Mutations in a nanobody designed against a YaaL family protein

The binder, a nanobody (VHH), covered a mostly helical face of a YaaL family protein from an uncultured Eubacterium sp., where aromatic and aliphatic side chains lay among polar and acidic ones. All structures and binding outcomes described here were predicted by computation, and none was measured.

Target sequence (possibly one domain of the protein): MSNFFFHPKSQTMAQLLVDAIDHTKLEIDTAYRNFEHALEPDLIDCYIYQLQSAQMRYQFLLNCAKKDANTHIKR

Starting binder: QVQLQESGGGLVQPGGSLRLSCAASGSISSFLVMGWYRQAPGKQRELVAAILSNGRILYADSVKGRFTISRDNAKNTVYLQMNSLKPEDTAVYYCTAFSLRGNERYWGQGTQVTVSS

Computed backbone of the complex, before any changes:
């Protein structure tokens, strides 16, 4: 509400995409650390699956950001 | 793409030894992990041994002290030395590798290991 006065020129959707991308990158880094510190052999599959899922989400968000940037660039 | 080719399986008596090899070929980047899984009839596939890109090695408790995993980084080949084999080690052994950058897990076709009198 208080930021309402600043916003005819804000790129709010673009910032939401950037924030989501950054959050997903942190998820990947966390899953990678969990993988490297795994003590249980039985968890290797679970950690691989976790990495794959997060990386697919990351690629999806990057594609969304690309489409958004192309729309704004073509003004 | 990446292809994994296993070799070295066969029939052996209890107490015997086998050495499995798995060579990776194709568009190869560093793998985060290479390793061996096995699946016996009626059982779930289980990890046997894995070697991570940071050099860390993991073994299933059932094979510790008997099996040794190693890797030749120049050849992108992983080996499994299996000593003191038991009938319980009878399974199809699968080589696996995971590429983080490619976001892809690769599997070999499997090699049969049979430990029988």
């Amino acid at each position: 509400m208080s930021n309402f006065f600043f916003h005819p020129k804000s790129q709010t959707m673009a910032q939401l995409l950037v924030d989501a991308i950054d959050h997903t990158k942190l998820e990947i880094d966390t899953a990678y650390r969990n993988f490297e510190h795994a003590l249980e052999p039985d968890l290797i599959d679970c950690y691989i699956y976790q990495l794959q899922s997060a990386q697919m989400r990351y690629q999806f968000l990057l594609n969304c950001a690309k489409k958004d940037a192309n729309t704004h660039i073509k003004r | 793409q990446v292809q994994l080719q296993e070799s070295g399986g066969g029939l052996v008596q209890p107490g015997g030894s086998l050495r499995l090899s798995c060579a990776a070929s194709g568009s190869i980047s560093s793998f985060l992990v290479m390793g061996w899984y096995r699946q016996a009839p009626g059982k779930q596939r289980e990890l046997v041994a894995a070697i991570l890109s940071n050099g860390r090695i993991l073994y299933a408790d059932s094979v510790k002290g008997r099996f040794t995993i190693s890797r030749d980084n120049a050849k992108n080949t992983v080996y499994l030395q299996m000593n003191s084999l038991k009938p319980e080690d009878t399974a199809v052994y699968y080589c696996t590798a995971f590429s983080l950058r490619g976001n892809e897990r690769y599997w070999g076709q499997g090699t049969q290991v049979t430990v029988s009198s």

Residues were numbered sequentially along each chain, without an antibody numbering scheme. Initially, CDR1 lay against target Tyr32 and Phe35, CDR2 reached from Phe35 to Ile44, and CDR3 met Tyr32 and the helix running from Asp45 to Gln55. Binder Tyr37, in the framework, hydrogen-bonded to target Asp45, with which binder Arg105 formed a salt bridge. Each variant was made from, and compared with, the best design so far (the incumbent). All mutations were in the binder.

(1) Carrying S53I, the modelled complex appeared less stable than that of the starting design. Ser53, in CDR2, had made no persistent contact with the target, and the variant could not be placed reliably, so contacts did not explain the decline. The serine was retained.

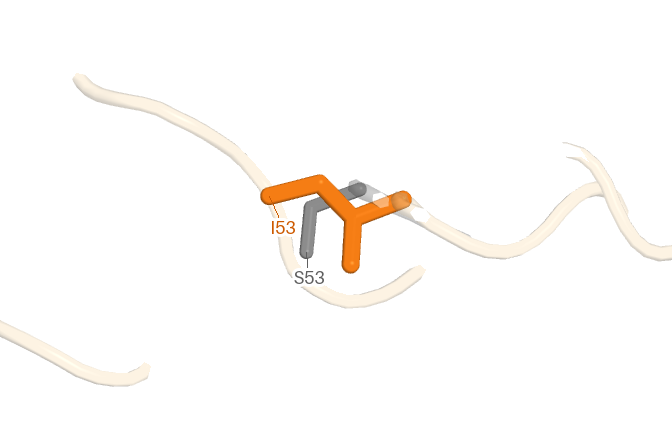
S53I, with no target residue near enough to draw; close-ups show the old side chain in gray, the new one in orange and target residues in blue. In every panel, a dashed line is a polar contact in that particular model; the description keeps to bonds found in a majority of the models.

(2) V33L with N54R was expected to raise affinity for the target. In CDR1, Leu33 rested against target Phe35 as valine had. In CDR2, Arg54 lay against target Glu36, which asparagine had only grazed, bringing a positive charge near an acid. Binder Ser53 gained a hydrogen bond to Glu36, while binder Leu100 gained contact with target Gln55 at the expense of Tyr32, and binder Asn103 lost its hydrogen bond to Gln55. Both mutations were carried forward, their separate contributions unresolved.

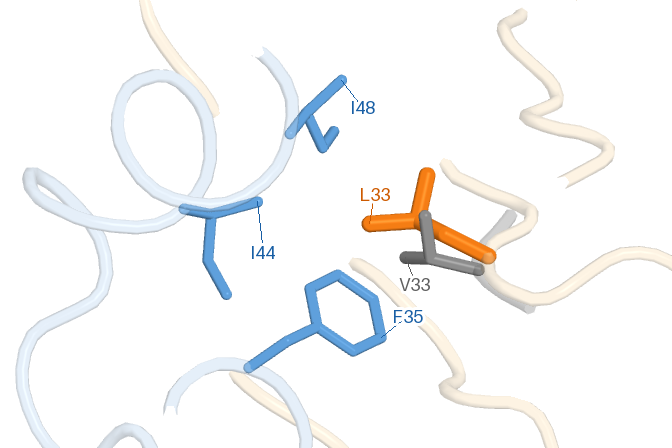
V33L with target Phe35, Ile44 and Ile48.

(3) Against the new incumbent, a second S53I variant lost on predicted affinity. Isoleucine, lacking a hydroxyl, gave up the hydrogen bond to target Glu36 and found no lasting contact instead. Since it had also been unfavorable before that bond existed, its branched, nonpolar bulk may itself have suited the loop poorly.

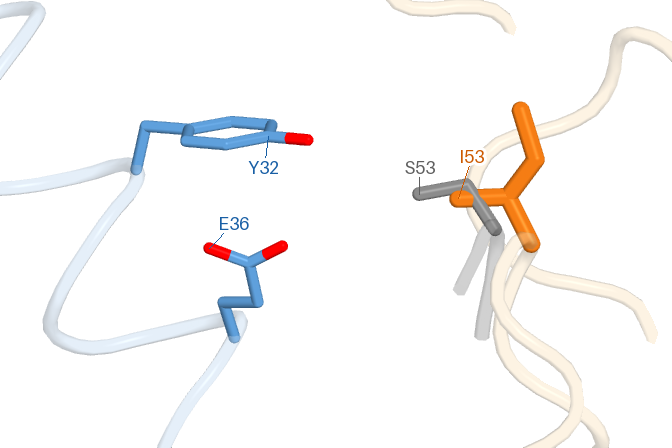
S53I with target Tyr32 and Glu36.

(4) The R56K variant was predicted to bind the target about as well as the incumbent. Arg56, in CDR2, had hydrogen-bonded to the backbone of target Glu36 and Ala38, where a helix gave way to a loop. Lysine kept only the bond to Ala38, which apparently sufficed for a long, positively charged donor. Arginine stayed in place.

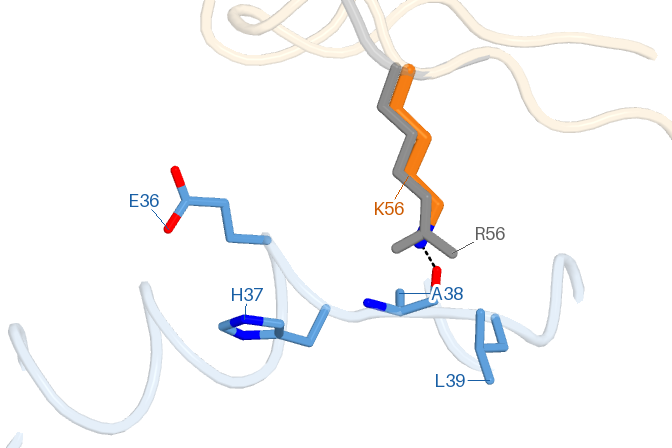
R56K with target Glu36, His37, Ala38 and Leu39.

(5) Carrying S53V and L58D, the modelled complex appeared far less stable than the incumbent's. No dependable binding geometry emerged. Valine removed the hydroxyl that had bonded to target Glu36, and aspartate put a charge where Leu58, in CDR2, had covered the hydrophobic target Ile44. Either could have been costly, and neither was kept.

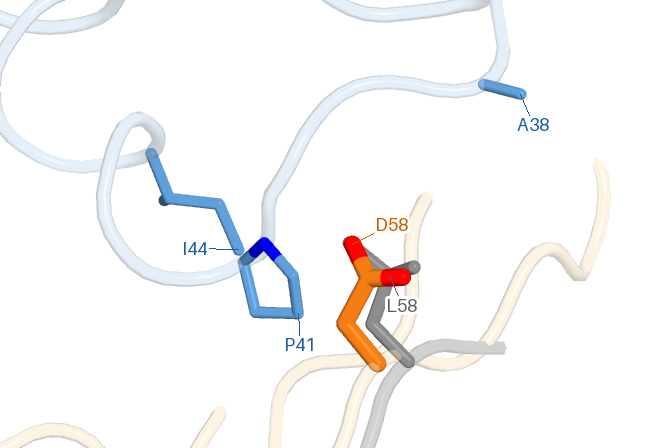
L58D with target Ala38, Pro41 and Ile44.

(6) L33V with R56K was expected to lower affinity. Val33 still touched target Phe35, Lys56 bonded only to the backbone of target Glu36, and binder Ser53 lost its hydrogen bond to Glu36. Because R56K alone had been neutral, the comparison pointed to the shorter side chain at position 33, at least alongside lysine. Both mutations were discarded.

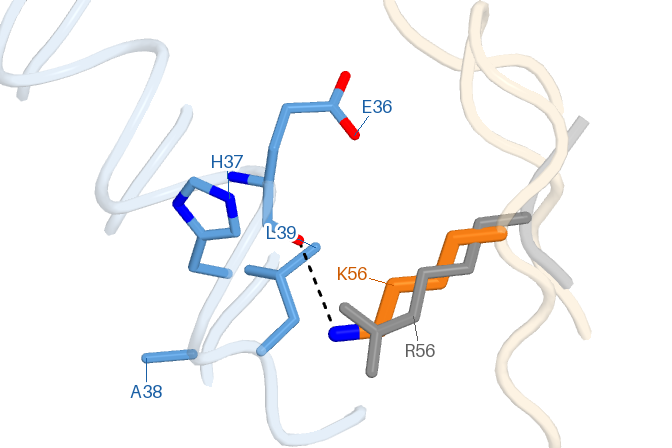
R56K with target Glu36, His37, Ala38 and Leu39.

(7) Against the incumbent, the L100F variant won on predicted affinity. Leu100, in CDR3, had contacted target Leu51 and Gln55. Phenylalanine kept both and extended to target Ile28 and Tyr32, suggesting that the larger ring better filled a hydrophobic patch spanning two helices. The backbone hydrogen bond from position 100 to Gln55 disappeared, but binder Asn103 gained bonds to target Gln52 and Gln55. This variant became the incumbent.

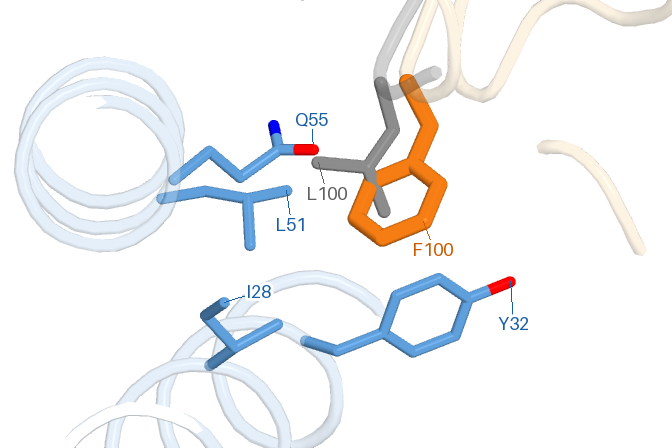
L100F with target Ile28, Tyr32, Leu51 and Gln55.

(8) The variant combining R54V, F100L and E104S was predicted to bind much worse. Leu100 no longer reached target Ile28. Val54 lay against target Glu36, which Arg54 only brushed in this incumbent, but offered no complementary charge, and the bond from binder Ser53 to Glu36 was lost. Ser104, in CDR3, remained as marginal to target Gln52 as glutamate had been. Removing the ring plausibly contributed, although the whole decline could not be assigned to it. None was retained.

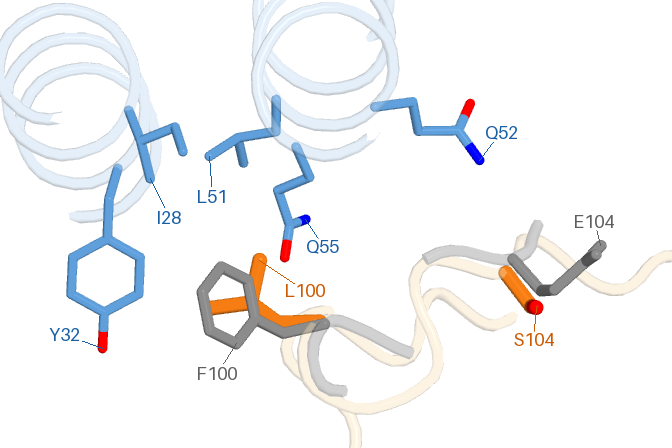
F100L and E104S with target Ile28, Tyr32, Leu51, Gln52 and Gln55.

(9) Carrying F100L and N103T, the modelled complex appeared much less stable. Leu100 held only target Tyr32, losing Ile28, Leu51 and Gln55. Thr103, in CDR3, stayed against target Gln52 and Gln55 and kept its own backbone bond to Gln52, but lacked asparagine's hydrogen bonds to Gln55 and the Gln52 backbone. Nonpolar and polar contacts thus thinned together, and the incumbent stood.

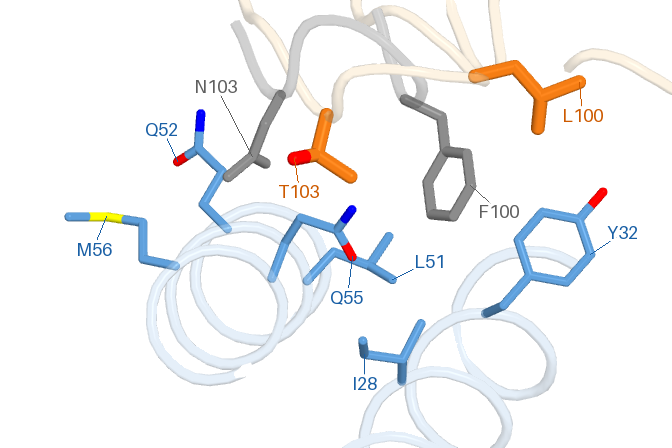
N103T and F100L with target Ile28, Tyr32, Leu51, Gln52 and Gln55.

(10) R56H, F98M and F100Y together were expected to lower affinity sharply. The variant had no trustworthy placement on the target, so its contacts could not be read. Histidine shortened the donor to the backbone of target Glu36 and Ala38, methionine replaced the CDR3 ring lying on target Ile48, Leu51 and Gln52, and tyrosine brought a hydroxyl to a largely nonpolar patch. Any might have been responsible, and all were dropped.

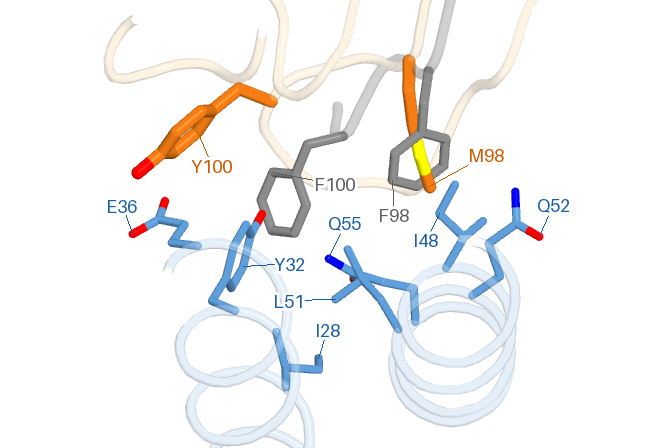
F98M and F100Y with target Ile28, Tyr32, Ile48, Leu51, Gln52 and Gln55.

(11) Against the incumbent, the L58W variant lost heavily on predicted affinity. Tryptophan preserved the contact with target Ile44, added Phe35 and Ala38, and hydrogen-bonded to the Ala38 backbone. Binder Arg54 also gained a salt bridge to target Glu36, while binder Asn103 lost its backbone bond to target Gln52. These mostly richer contacts did not explain the result, though the bulky indole may have strained the fit. Leucine was kept.

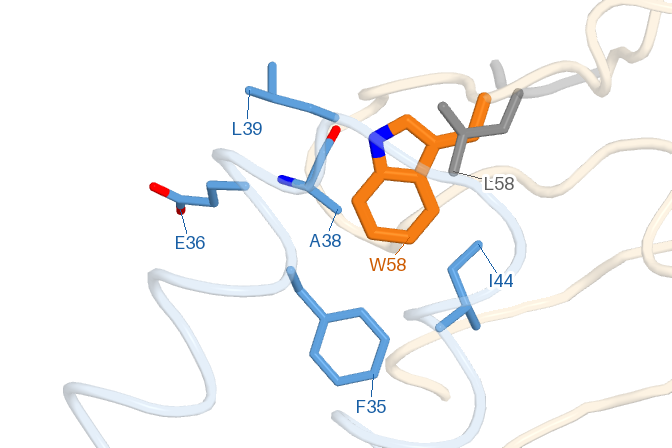
L58W with target Phe35, Glu36, Ala38, Leu39 and Ile44.

(12) The variant with L32Y, L52K and E104Q was predicted to bind far worse. The new CDR1 tyrosine met target Tyr32 and Phe35, as leucine had, and Gln104 remained peripheral. Lys52, in CDR2, stayed on Phe35 and hydrogen-bonded to the target backbone at Phe35, Glu36 and Ala38. However, binder Arg56 lost its bond to Ala38, and binder Phe100 lost target Ile28 and Leu51. Lysine may have competed with Arg56, but its effect was not isolated. The variant was set aside.

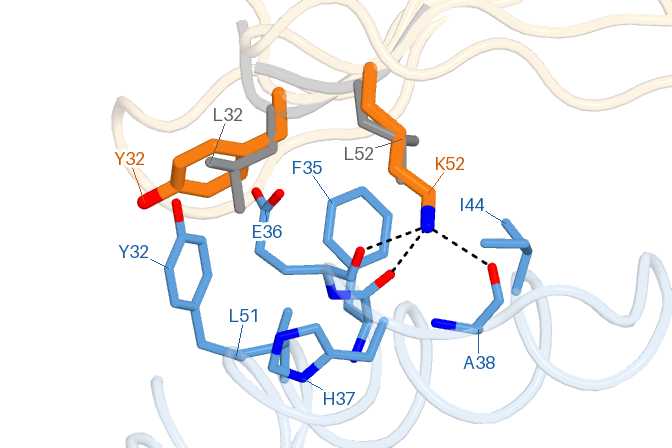
L52K and L32Y with target Tyr32, Phe35, Glu36 and Ala38.

(13) Carrying L52I, the modelled complex appeared more stable than the incumbent's. Isoleucine lay against target Phe35 just as leucine had, and framework Leu47 of the binder lost contact with target Pro41. The contacts did not account for the gain; branching nearer the backbone may have steadied CDR2. The mutation was carried forward.

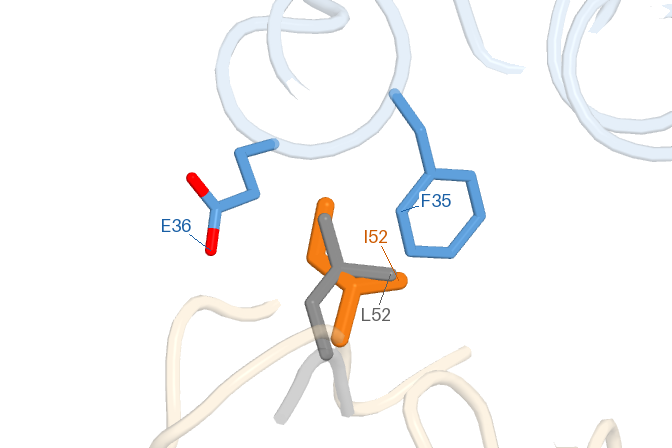
L52I with target Phe35 and Glu36.

(14) F98L, N103L and E104K together were expected to lower affinity. Leu98 kept target Ile48 and gained Phe35 but lost Leu51 and Gln52. Leu103 added target Leu51 but, having no amide, forfeited the bonds to Gln55 and the Gln52 backbone. Lys104 made no steady contact, and binder Phe100 lost target Ile28 and Tyr32. CDR3 seemed less well seated overall, and the incumbent was unchanged.

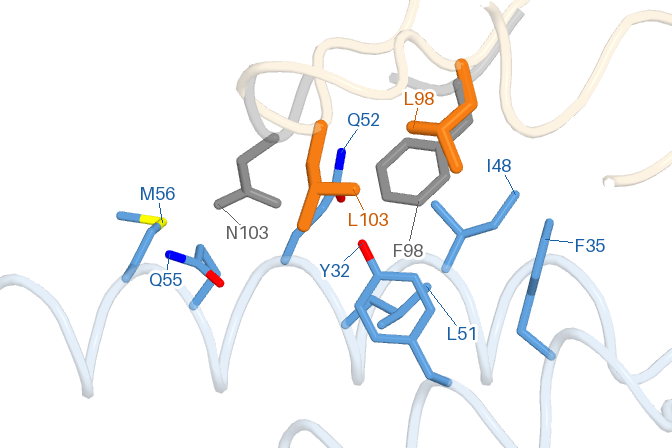
N103L and F98L with target Phe35, Ile48, Leu51, Gln52 and Gln55.

(15) Against the incumbent, the variant with L32I, M34L and E104T won on predicted affinity. Ile32 kept the contacts with target Tyr32 and Phe35, position 34 in CDR1 stayed clear of the target, and Thr104 only skimmed target Gln52. The main change was indirect: binder Leu33 now also reached target Ile44 and Ile48, while binder Arg105 left Ile48. A small adjustment of CDR1 may have improved hydrophobic packing, but no single mutation could be credited. All three were adopted.

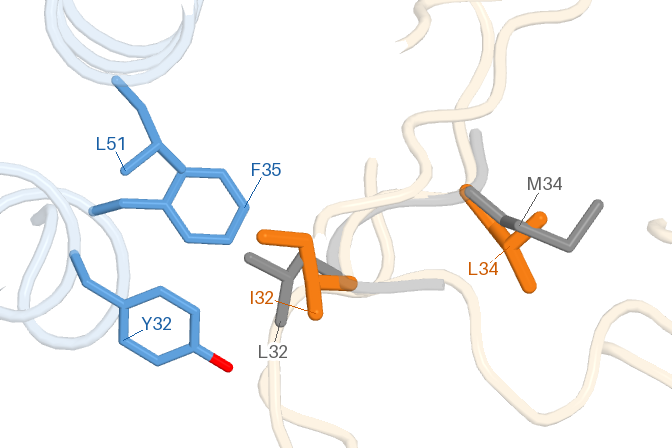
L32I and M34L with target Tyr32, Phe35 and Leu51.

(16) The F98L variant was predicted to bind the target worse. Leucine held target Ile48 but lost Gln52. Binder Leu33 withdrew from target Ile44 and Ile48, and binder Asn103 lost its backbone bond to Gln52. A new hydrogen bond from binder Ser53 to target Tyr32 and the return of binder Arg105 to Ile48 evidently did not compensate. The ring probably supported its neighbors as well as covering the helix, and it was retained.

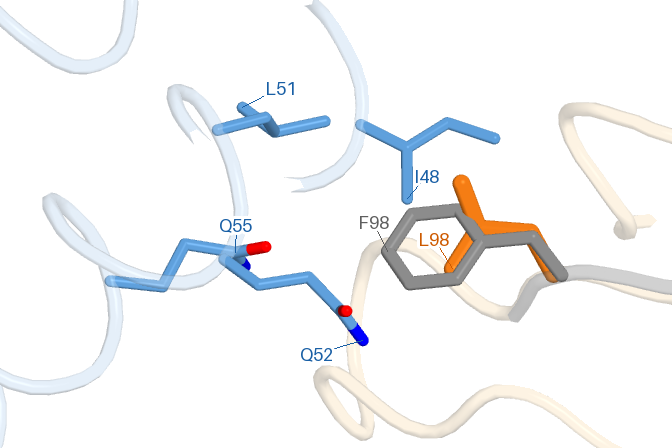
F98L with target Ile48, Leu51, Gln52 and Gln55.

Variant 15 was the best design overall. It carried L32I, V33L, M34L, L52I, N54R, L100F and E104T, had a confidently modelled interface, and was predicted to bind far better than the starting design.

Final binder: QVQLQESGGGLVQPGGSLRLSCAASGSISSFILLGWYRQAPGKQRELVAAIISRGRILYADSVKGRFTISRDNAKNTVYLQMNSLKPEDTAVYYCTAFSFRGNTRYWGQGTQVTVSS

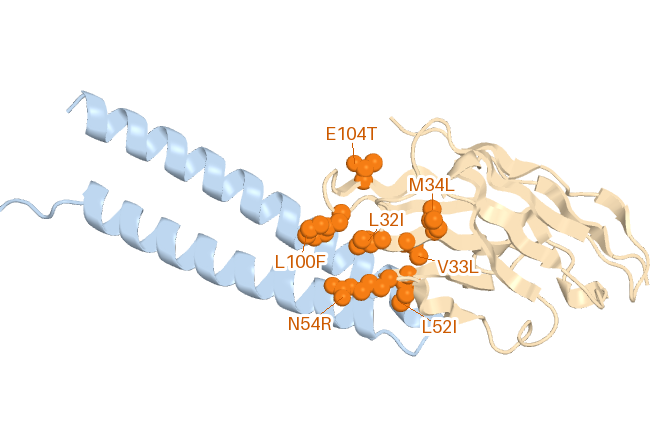
The final complex, with the target in pale blue, the binder in pale orange and side chains that differ from the start as orange spheres.

Overall, the predictions favored well-fitted hydrophobic side chains bordered by hydrogen bonds. In CDR3 they preferred phenylalanine to leucine at both binder position 100, spanning target Ile28, Tyr32, Leu51 and Gln55, and position 98, over target Ile48 and Gln52. Aliphatic residues suited the area around target Phe35 and Ile44, namely binder Ile32, Leu33, Ile52 and Leu58. On the polar border, they favored a small serine at binder position 53 near target Glu36, and arginine or lysine at 56 to bond with the target backbone. Binder Asn103, facing target Gln52 and Gln55, was replaced only in combinations, both unfavorable. Binder Tyr37 and Arg105 engaged target Asp45 in the starting and final designs but were never varied.

The predictions argued against isoleucine at binder position 53, tryptophan at 58 and leucine in place of either CDR3 phenylalanine. Less certainly, they disfavored charged residues at 52 or 58, which were tried only alongside other mutations. Additional contacts alone did not ensure better predicted binding.